# Side-chain replacements in a minibinder against a Methylobacterium DUF4376 protein

The target was a DUF4376 domain-containing protein from *Methylobacterium*, possibly represented here by a single domain.

Target sequence: MTIYALFDKDGRPKGFMPSEIFGERMIDGKPNPKLPDGVVEIAREHWQALLSSDTKVWNGKTVVDRVIVPDQGSLLSRAKEVRWEKETGGITVFGVPFSSDDRSKTLILGAQLLCQQDPNHSEDWWAADGTSHHVDATMIGTIAKAIAGHVSRCFQIFGTVQAGITAGTIKTYAEIDQAFDALSAE

Starting binder, 87 residues: MLSDAELRRRARALARSLRIAEKANGDFDEAVFDADDAVARLFLLFFSPDDDYDKDDVVRAFEFLRDDHGVDVEYDPDTGRVTGLRI

This is the structural model for those sequences.
Amino acid sequence: MTIYALFDKDGRPKGFMPSEIFGERMIDGKPNPKLPDGVVEIAREHWQALLSSDTKVWNGKTVVDRVIVPDQGSLLSRAKEVRWEKETGGITVFGVPFSSDDRSKTLILGAQLLCQQDPNHSEDWWAADGTSHHVDATMIGTIAKAIAGHVSRCFQIFGTVQAGITAGTIKTYAEIDQAFDALSAE
Amino acid sequence: MLSDAELRRRARALARSLRIAEKANGDFDEAVFDADDAVARLFLLFFSPDDDYDKDDVVRAFEFLRDDHGVDVEYDPDTGRVTGLRI
Repeated sequence: MTIYALFDKDGRPKGFMPSEIFGERMIDGKPNPKLPDGVVEIAREHWQALLSSDTKVWNGKTVVDRVIVPDQGSLLSRAKEVRWEKETGGITVFGVPFSSDDRSKTLILGAQLLCQQDPNHSEDWWAADGTSHHVDATMIGTIAKAIAGHVSRCFQIFGTVQAGITAGTIKTYAEIDQAFDALSAE
Repeated sequence: MLSDAELRRRARALARSLRIAEKANGDFDEAVFDADDAVARLFLLFFSPDDDYDKDDVVRAFEFLRDDHGVDVEYDPDTGRVTGLRI
């Protein structure tokens, strides 16, 4: 079975025509009228690669990865997404991984309010890894400050990334992702 | 089982091939293109190579063909047999 394919100017598939259904390119020495002009014969492996991916194109000889050039709006959307993922991705305090999602932010604020009413307040706090830790008022304050500092640092990096996108010095999703690696530089 | 993203990609490719076949047969009335065999054979070719799919994947693929591409495949939901096609 031969696979015929039609491509646009960028190598994106416009259709696949298996010869079992459409016939061969030549019938009785004449072009097959069921096949569009400009079809190319492709290998089965190339056909399977193009079927199973939106990111592959034909270069005239083989299948290659499509080069994507994001616009500034797409870059900014990626920056907002990565900032949120890092903001809510947790922090380590006292060698313990604490959650930094919105629920955890709310719970630590409530614990701080209890410490204001009772300086001897303490409680058992469950870390992100499921372990329980007894925390007093000083430790609750340290965790709350660490969470607030983490959020602030995420937005500082976001501001730098946004400026880089506007200036054209950040042009790829990889550069955005790498900028947020600074959170792990400690 | 194939993901919805995979089924949508395969359905889009199949729809393009069916429209090429329709155009190649000239000015169709709805009765000219024998849909049952052509749709079944193209579907198996587009989903056949080493894919693990079931009856539910077939139904989902036909729904994506109808909803996303305007290719209306009539089928018996109990058997999966194609009974008609409208492009």

The site on the target combined a strand running from Lys14 to Pro18, a short helix carrying Glu20, Ile21 and Phe22, and a helix bearing Trp47 and Leu51. Loops containing Lys34 to Pro36 and Ser53 to Asp54 flanked it. The binder faced this surface mainly with its first and second helices. All structures, and every judgement of whether binding rose, fell or held, came from computation rather than measurement. Each round began from the best design so far and was compared with it.

## Round 1: R9Y

The replacement R9Y, in the binder's first helix, sharply decreased predicted affinity. Arg9 had lain against the target's Ser52, Ser53 and Asp54, forming a salt bridge with the aspartate. The variant could not be placed reliably on the target. Tyrosine is uncharged and less flexible than arginine, so it probably suited this polar, acidic edge poorly.

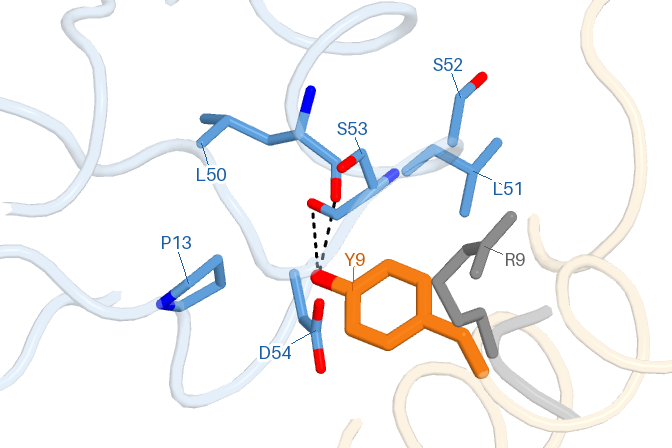
R9Y beside the target's Ser52, Ser53 and Asp54, with the old side chain in gray, the new one in orange and target residues in blue. The close-ups each come from a single predicted structure, whose polar contacts are dashed; the text goes by what most predictions agree on, which may be fewer bonds.

## Round 2: R10M

With R10M, also in the first helix, the design ranked about the same, and the replacement was not kept. Methionine rested on the target's Leu51 as arginine had, suggesting that a long aliphatic chain sufficed for this contact. Elsewhere, the binder's Phe33 reached the target's Phe22 and Lys34, while binder Ala24 lost touch with that lysine.

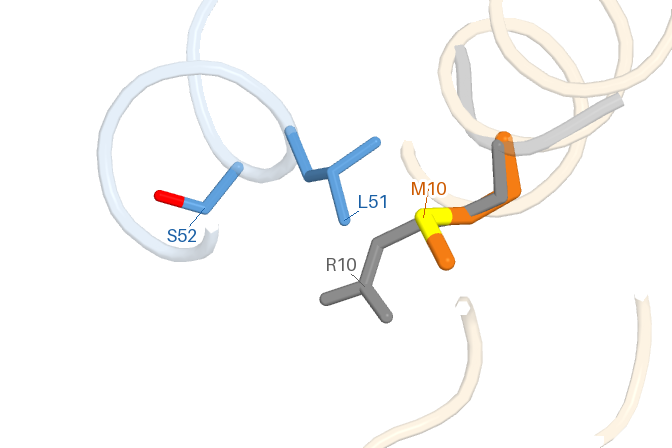
R10M near the target's Leu51 and Ser52.

## Round 3: R9K and I20G

Combining R9K and I20G in the first helix made the modelled interface deteriorate severely. No dependable binding arrangement emerged. Lysine retained the charge with which Arg9 had paired with the target's Asp54, but has a shorter reach. Glycine removed the side chain that had covered the target's Met17, Phe22 and Pro36, and it also tends to destabilize helices. Either replacement could have been responsible.

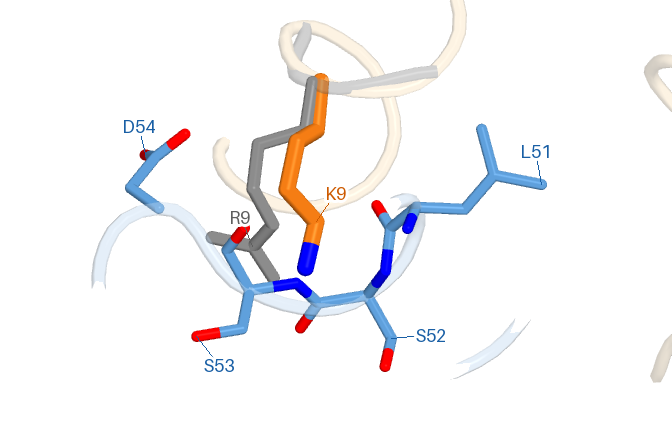
R9K near the target's Ser52, Ser53 and Asp54, with the variant superimposed on the earlier design's pose.

## Round 4: P49D

Predicted affinity was essentially unchanged by P49D, which was not adopted. The position lay in the loop after the binder's second helix, and neither proline nor aspartate touched the target consistently. The added negative charge evidently found no lasting partner.

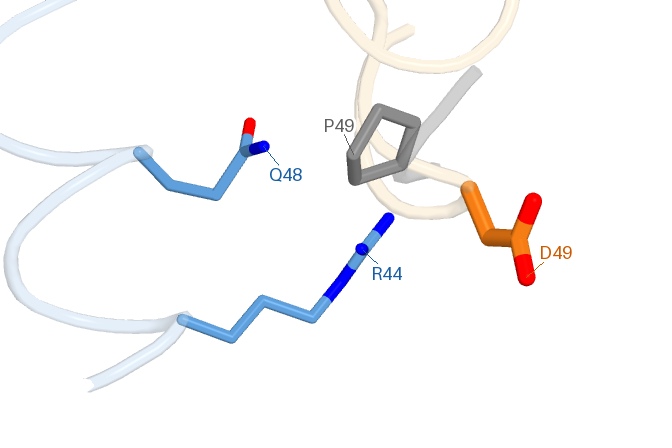
P49D and the target's Arg44 and Gln48.

## Round 5: A13R and L45A

The variant carrying A13R and L45A ranked far worse. In the binder's first helix, Ala13 had sat against the target's Phe16; in the second, Leu45 had covered the target's Met1, Pro18 and Ile21. The new complex was too uncertain for contacts to be assigned. Arginine may have crowded a snug position, and alanine may have left a hydrophobic patch uncovered, but their effects were not separated.

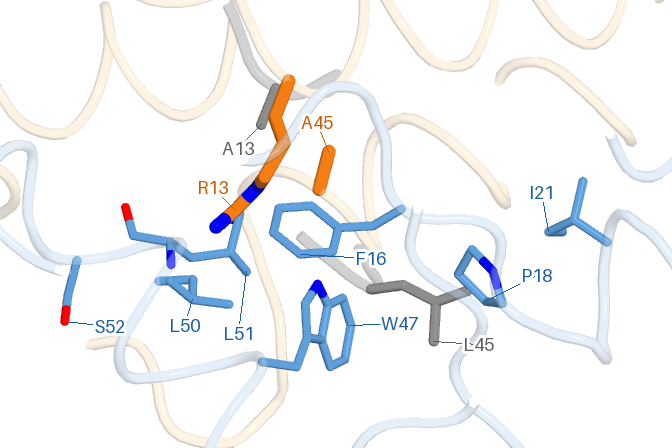
L45A and A13R near the target's Phe16, Pro18, Ile21 and Leu51, with the variant superimposed on the earlier design's pose.

## Round 6: A24K

A24K left the modelled interface about as good as before and was set aside. Ala24, in the binder's first helix, had touched the target's Lys34, and lysine extended this contact to Pro36. There was apparently room for a longer side chain, although a positive charge near the target's lysine may have offset any gain in packing.

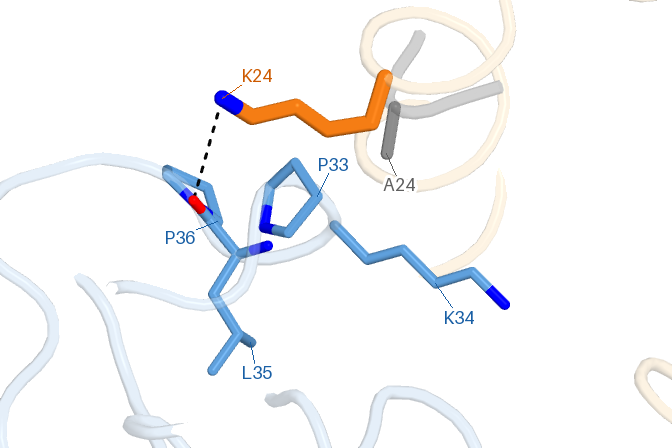
A24K beside the target loop from Pro33 to Pro36.

## Round 7: I20F and R41K

A large decrease in predicted affinity followed I20F and R41K. The binder's Ile20 had fitted among the target's Met17, Phe22 and Pro36. Arg41, in the second helix, had lain against the target's Glu20 and Ile21, making a salt bridge and a backbone hydrogen bond with the glutamate. The variant had no trustworthy placement. Although both replacements preserved chemical class, phenylalanine may have been too bulky, or lysine unable to reproduce arginine's bonding geometry.

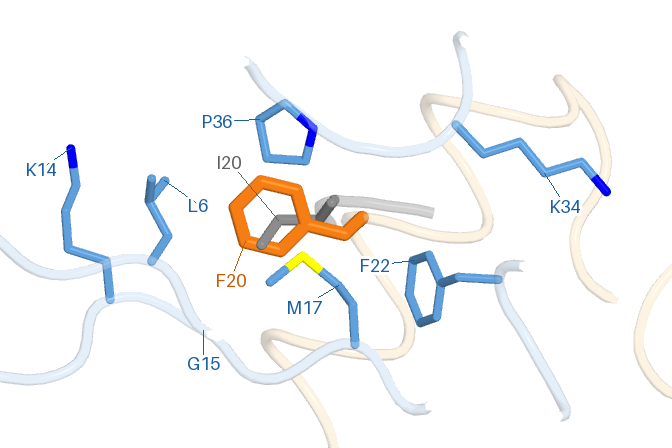
I20F among the target's Met17, Phe22 and Pro36.

## Round 8: E6S and R12F

The design ranked much worse with E6S and R12F, both in the first helix. Glu6 had only grazed the target's Ser52, whereas Arg12 had formed a salt bridge with the target's Asp54. The variant's position on the target remained unresolved. Phenylalanine cannot make that ionic pair, which offered a plausible explanation, though the serine could also have contributed.

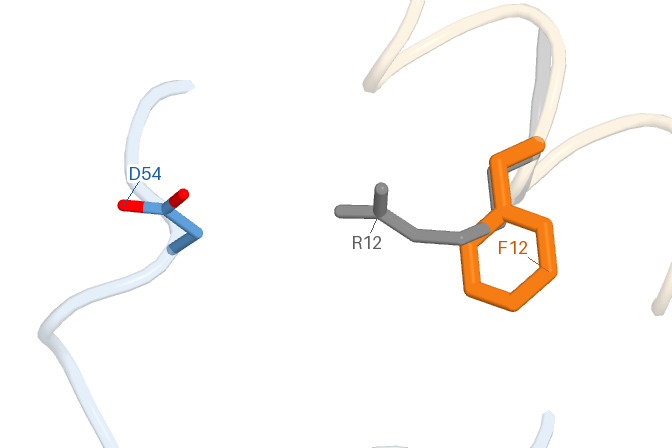
R12F near the target's Asp54.

## Round 9: P49L

P49L increased predicted affinity, and this variant became the best design so far. Like proline, leucine at this loop position had no persistent contact with the target. The nearby binder residue Phe46, however, exchanged its contact with the target's Leu51 for one with Pro18, while staying on Phe16 and Trp47. The benefit may therefore have been indirect, through the seating of the second helix. Since aspartate had been neutral, removing proline was apparently not enough in itself.

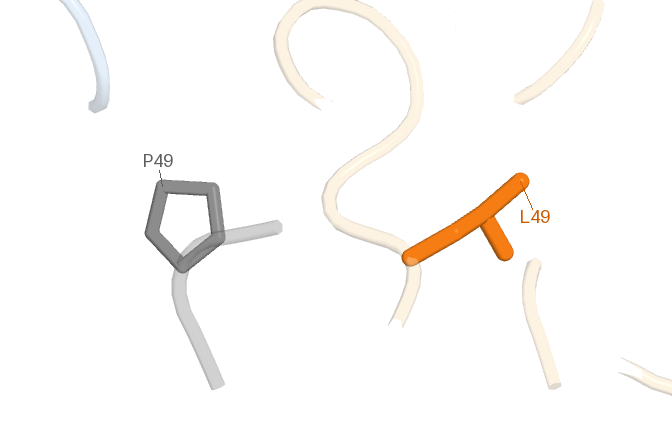
P49L, with the old binder superimposed on the new pose and no target residue close enough to be drawn.

## Round 10: E6S

Introduced alone, E6S made the modelled interface deteriorate. The binder's Glu6 had brushed the target's Leu51 and Ser52, and serine reached neither. Binder Phe46 lost the target's Pro18, although binder Arg41, Leu42 and Leu45 gained contacts with the target's Glu20, Phe22 and Ile21, respectively. These mixed changes did not readily explain the result. Serine's lower helix propensity may have mattered, and it might also have contributed in round 8.

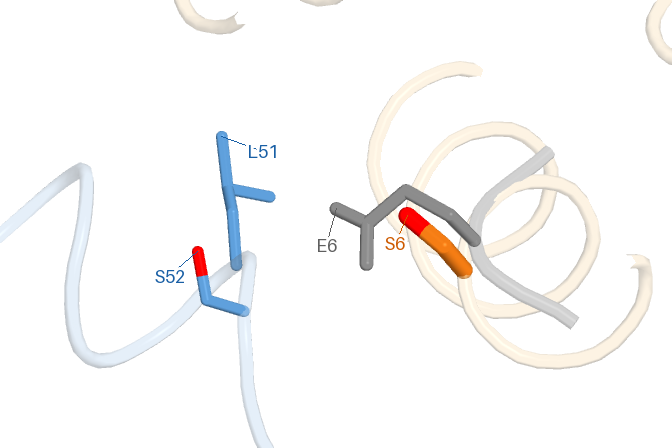
E6S near the target's Leu51 and Ser52.

## Round 11: E6R and F46Y

Together, E6R and F46Y greatly decreased predicted affinity. Arginine lost Glu6's marginal contact with the target. In the binder's second helix, Phe46 had nestled against the target's Phe16, Pro18 and Trp47, whereas tyrosine lay on Trp47 and Leu51. Binder Arg41 also lost its salt bridge to the target's Glu20, and minor packing gains elsewhere did not compensate. A hydroxyl may have been hard to accommodate in this hydrophobic recess, but F46Y was not tested alone.

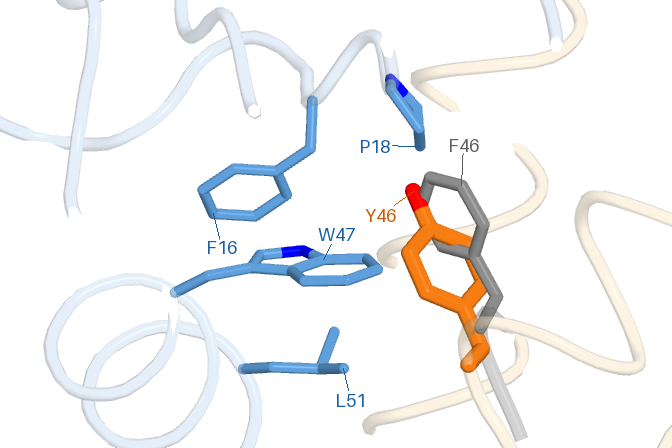
F46Y among the target's Phe16, Pro18, Trp47 and Leu51.

## Round 12: E6M and F46D

The pairing of E6M with F46D ranked far worse. Methionine made fuller contact with the target's Ser52 than glutamate had. Aspartate, however, gave up Phe46's packing on the target's Phe16 and Pro18 and only skimmed Trp47 and Leu51. The binder's Ser48 and Leu49 picked up contacts with the target's Arg44. A small charged group among nonpolar residues was the likelier cause of the decline, though the two replacements were not separated.

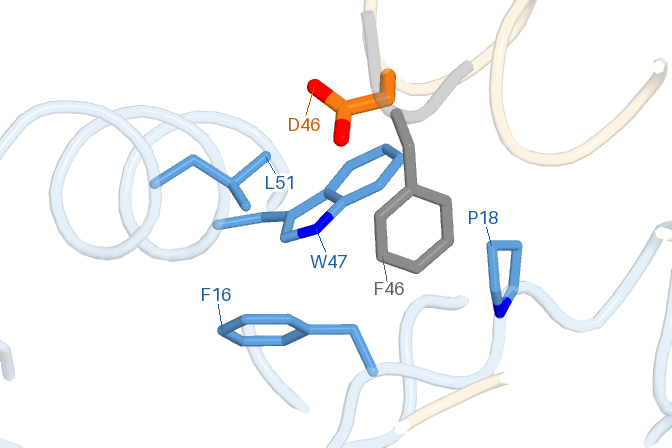
F46D among the target's Phe16, Pro18, Trp47 and Leu51.

## Round 13: F33I

Predicted affinity decreased with F33I. From the loop between the binder's first and second helices, Phe33 had reached the target's Ile21 and Phe22. Isoleucine made no sustained contact. Hydrophobicity alone thus seemed insufficient, and the reach and flat shape of the ring were probably important.

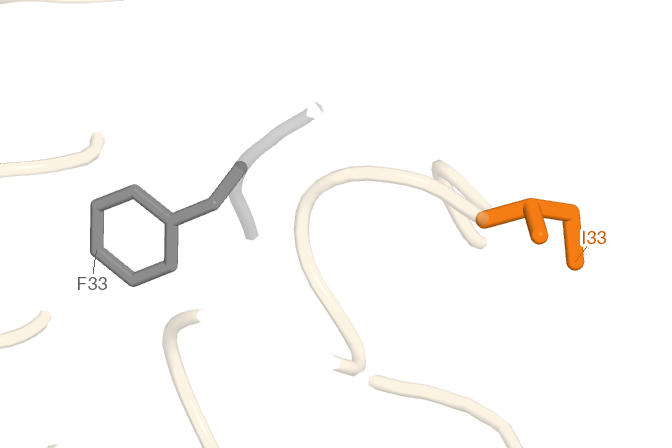
F33I, with the old binder superimposed on the new pose and no target residue close enough to be drawn.

## Round 14: A13E and L45V

The modelled interface deteriorated when A13E accompanied L45V. Glutamate kept Ala13's contact with the target's Phe16 and added Leu51. Valine kept Leu45's contacts with the target's Met1 and Pro18 and added Trp47. Among other shifts, binder Phe33 lost the target's Ile21. Wider contact was therefore no guarantee of a better ranking. Possible costs included a carboxylate beside nonpolar residues and a β-branched side chain within a helix.

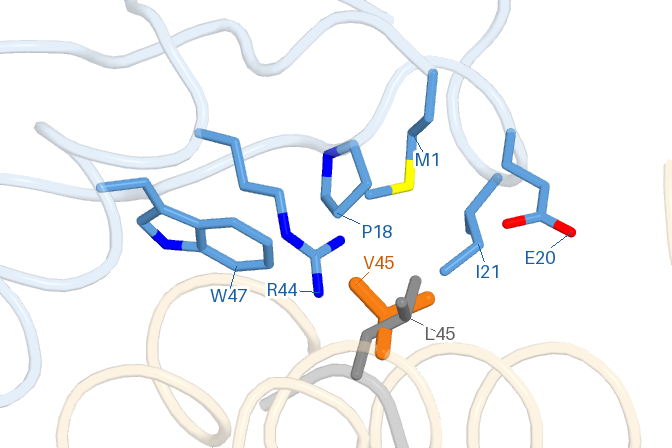
L45V near the target's Met1, Pro18 and Trp47.

## Round 15: E6N and F33W

With E6N and F33W, the design ranked worse. Asparagine lost Glu6's light contact with the target. Tryptophan stayed on the target's Ile21 but touched Lys34 in place of Phe22. Binder Phe46 also shifted from the target's Pro18 to Leu51. Both isoleucine and tryptophan at position 33 had thus lost Phe22, suggesting a specific fit for phenylalanine, although asparagine may have shared responsibility here.

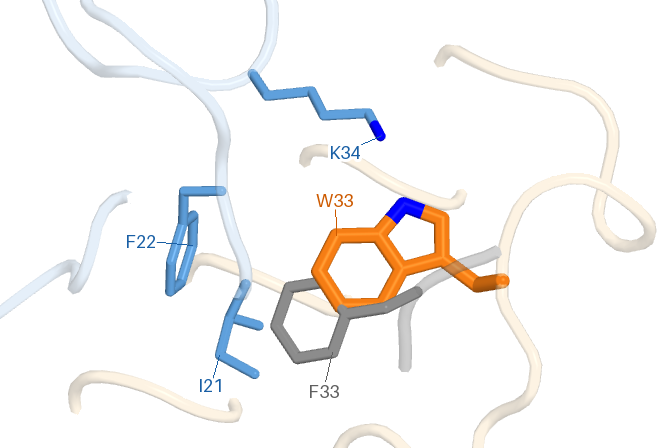
F33W beside the target's Ile21, Phe22 and Lys34.

## Round 16: L2F and A24L

L2F and A24L together improved the modelled interface, and both were carried forward with P49L. Position 2, at the binder's N terminus, had no stable target contact before or after. Ala24 had by this stage only grazed the target's Pro33, whereas leucine settled against Leu35 and Pro36. Binder Arg10 also gained a hydrogen bond to the target's Gln48 and packing against Leu51. Leucine plausibly supplied nonpolar bulk without the charge that lysine had brought, but its contribution was not isolated from that of L2F.

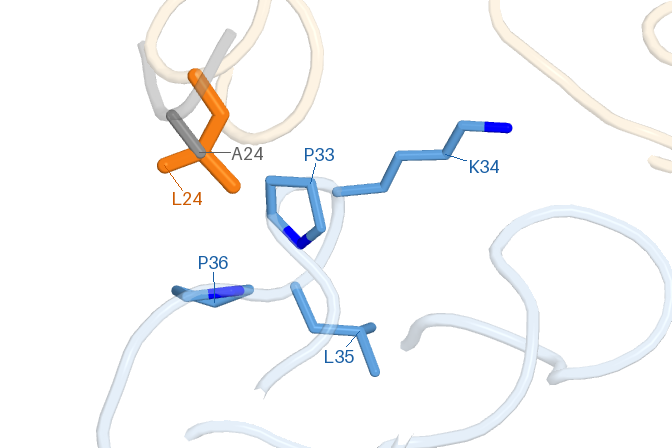
A24L beside the target's Pro33, Lys34, Leu35 and Pro36.

## Round 17: R86D

The replacement R86D decreased predicted affinity. Neither residue at this position, in the binder's second strand, maintained contact with the target, so the interface offered no explanation. The charge reversal may have affected the binder's own fold or its overall electrostatics.

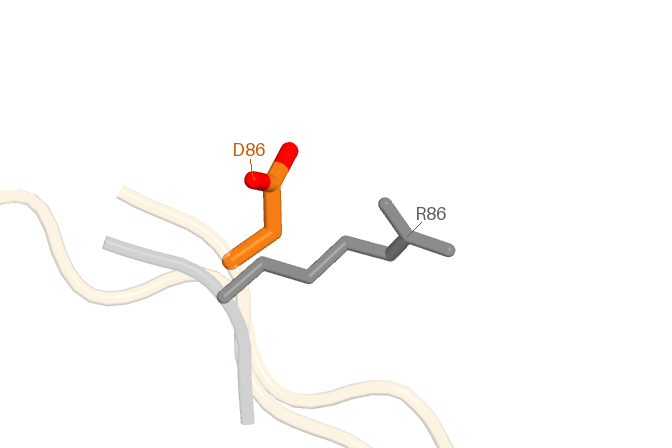
R86D, with no target residue close enough to be drawn.

## Round 18: F46L

F46L ranked far worse. Leucine touched the target's Trp47 and Leu51 but lost Phe16 and Pro18, on which phenylalanine had rested. The binder's Glu6 and Arg10 also lost, respectively, their contact with the target's Ser52 and hydrogen bond to Gln48. This single replacement isolated the importance of Phe46. Tyrosine, aspartate and leucine had all failed to engage Phe16 and Pro18, suggesting that the recess suited an unsubstituted aromatic ring.

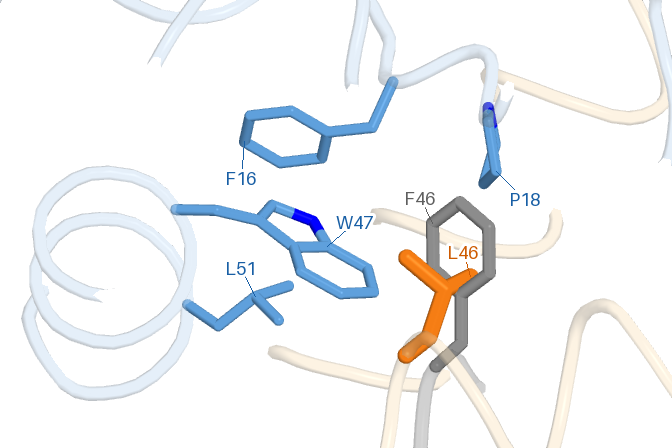
F46L among the target's Phe16, Pro18, Trp47 and Leu51.

## The final design

The best design overall came from round 16 and carried L2F, A24L and P49L. It ranked far better than the starting binder, and its interface was predicted with confidence.

Final sequence: MFSDAELRRRARALARSLRIAEKLNGDFDEAVFDADDAVARLFLLFFSLDDDYDKDDVVRAFEFLRDDHGVDVEYDPDTGRVTGLRI

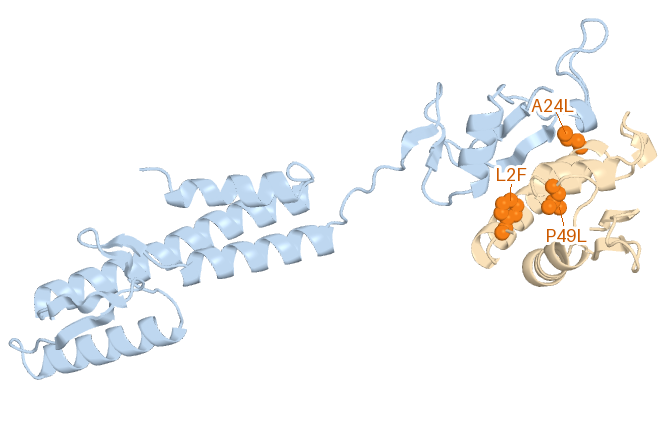
The final complex, with the target in pale blue, the binder in pale orange and side chains that differ from the start as orange spheres.

## What the predictions favored

The predictions favored a closely fitted hydrophobic centre. The strongest evidence was for phenylalanine at binder position 46, against the target's Phe16, Pro18 and Trp47, followed by phenylalanine at 33, against the target's Ile21 and Phe22. Aliphatic residues completed this surface: binder Ala13 on the target's Phe16, Ile20 on Met17 and Pro36, and Leu42 and Leu45 around Pro18. Leucine at 24, covering the target's Leu35 and Pro36, was favored in combination with L2F.

At the margins, the favored design placed arginines near acidic target residues, with binder Arg9 and Arg12 at Asp54 and binder Arg41 at Glu20. Of these, only Arg9 was tested alone. The binder's Arg16 and Ser17, never varied, hydrogen-bonded to the target backbone at Pro13 and Phe16. Binder Glu6, Leu49 and Arg86 also merited retention despite little or no direct contact.

The predictions argued against tyrosine at binder position 9, aliphatic substitutes for the phenylalanines at 33 and 46, serine at 6 and aspartate at 86. Less directly, they discouraged charged residues at 13 and 46, smaller ones at 45, and either glycine or a bulky ring at 20.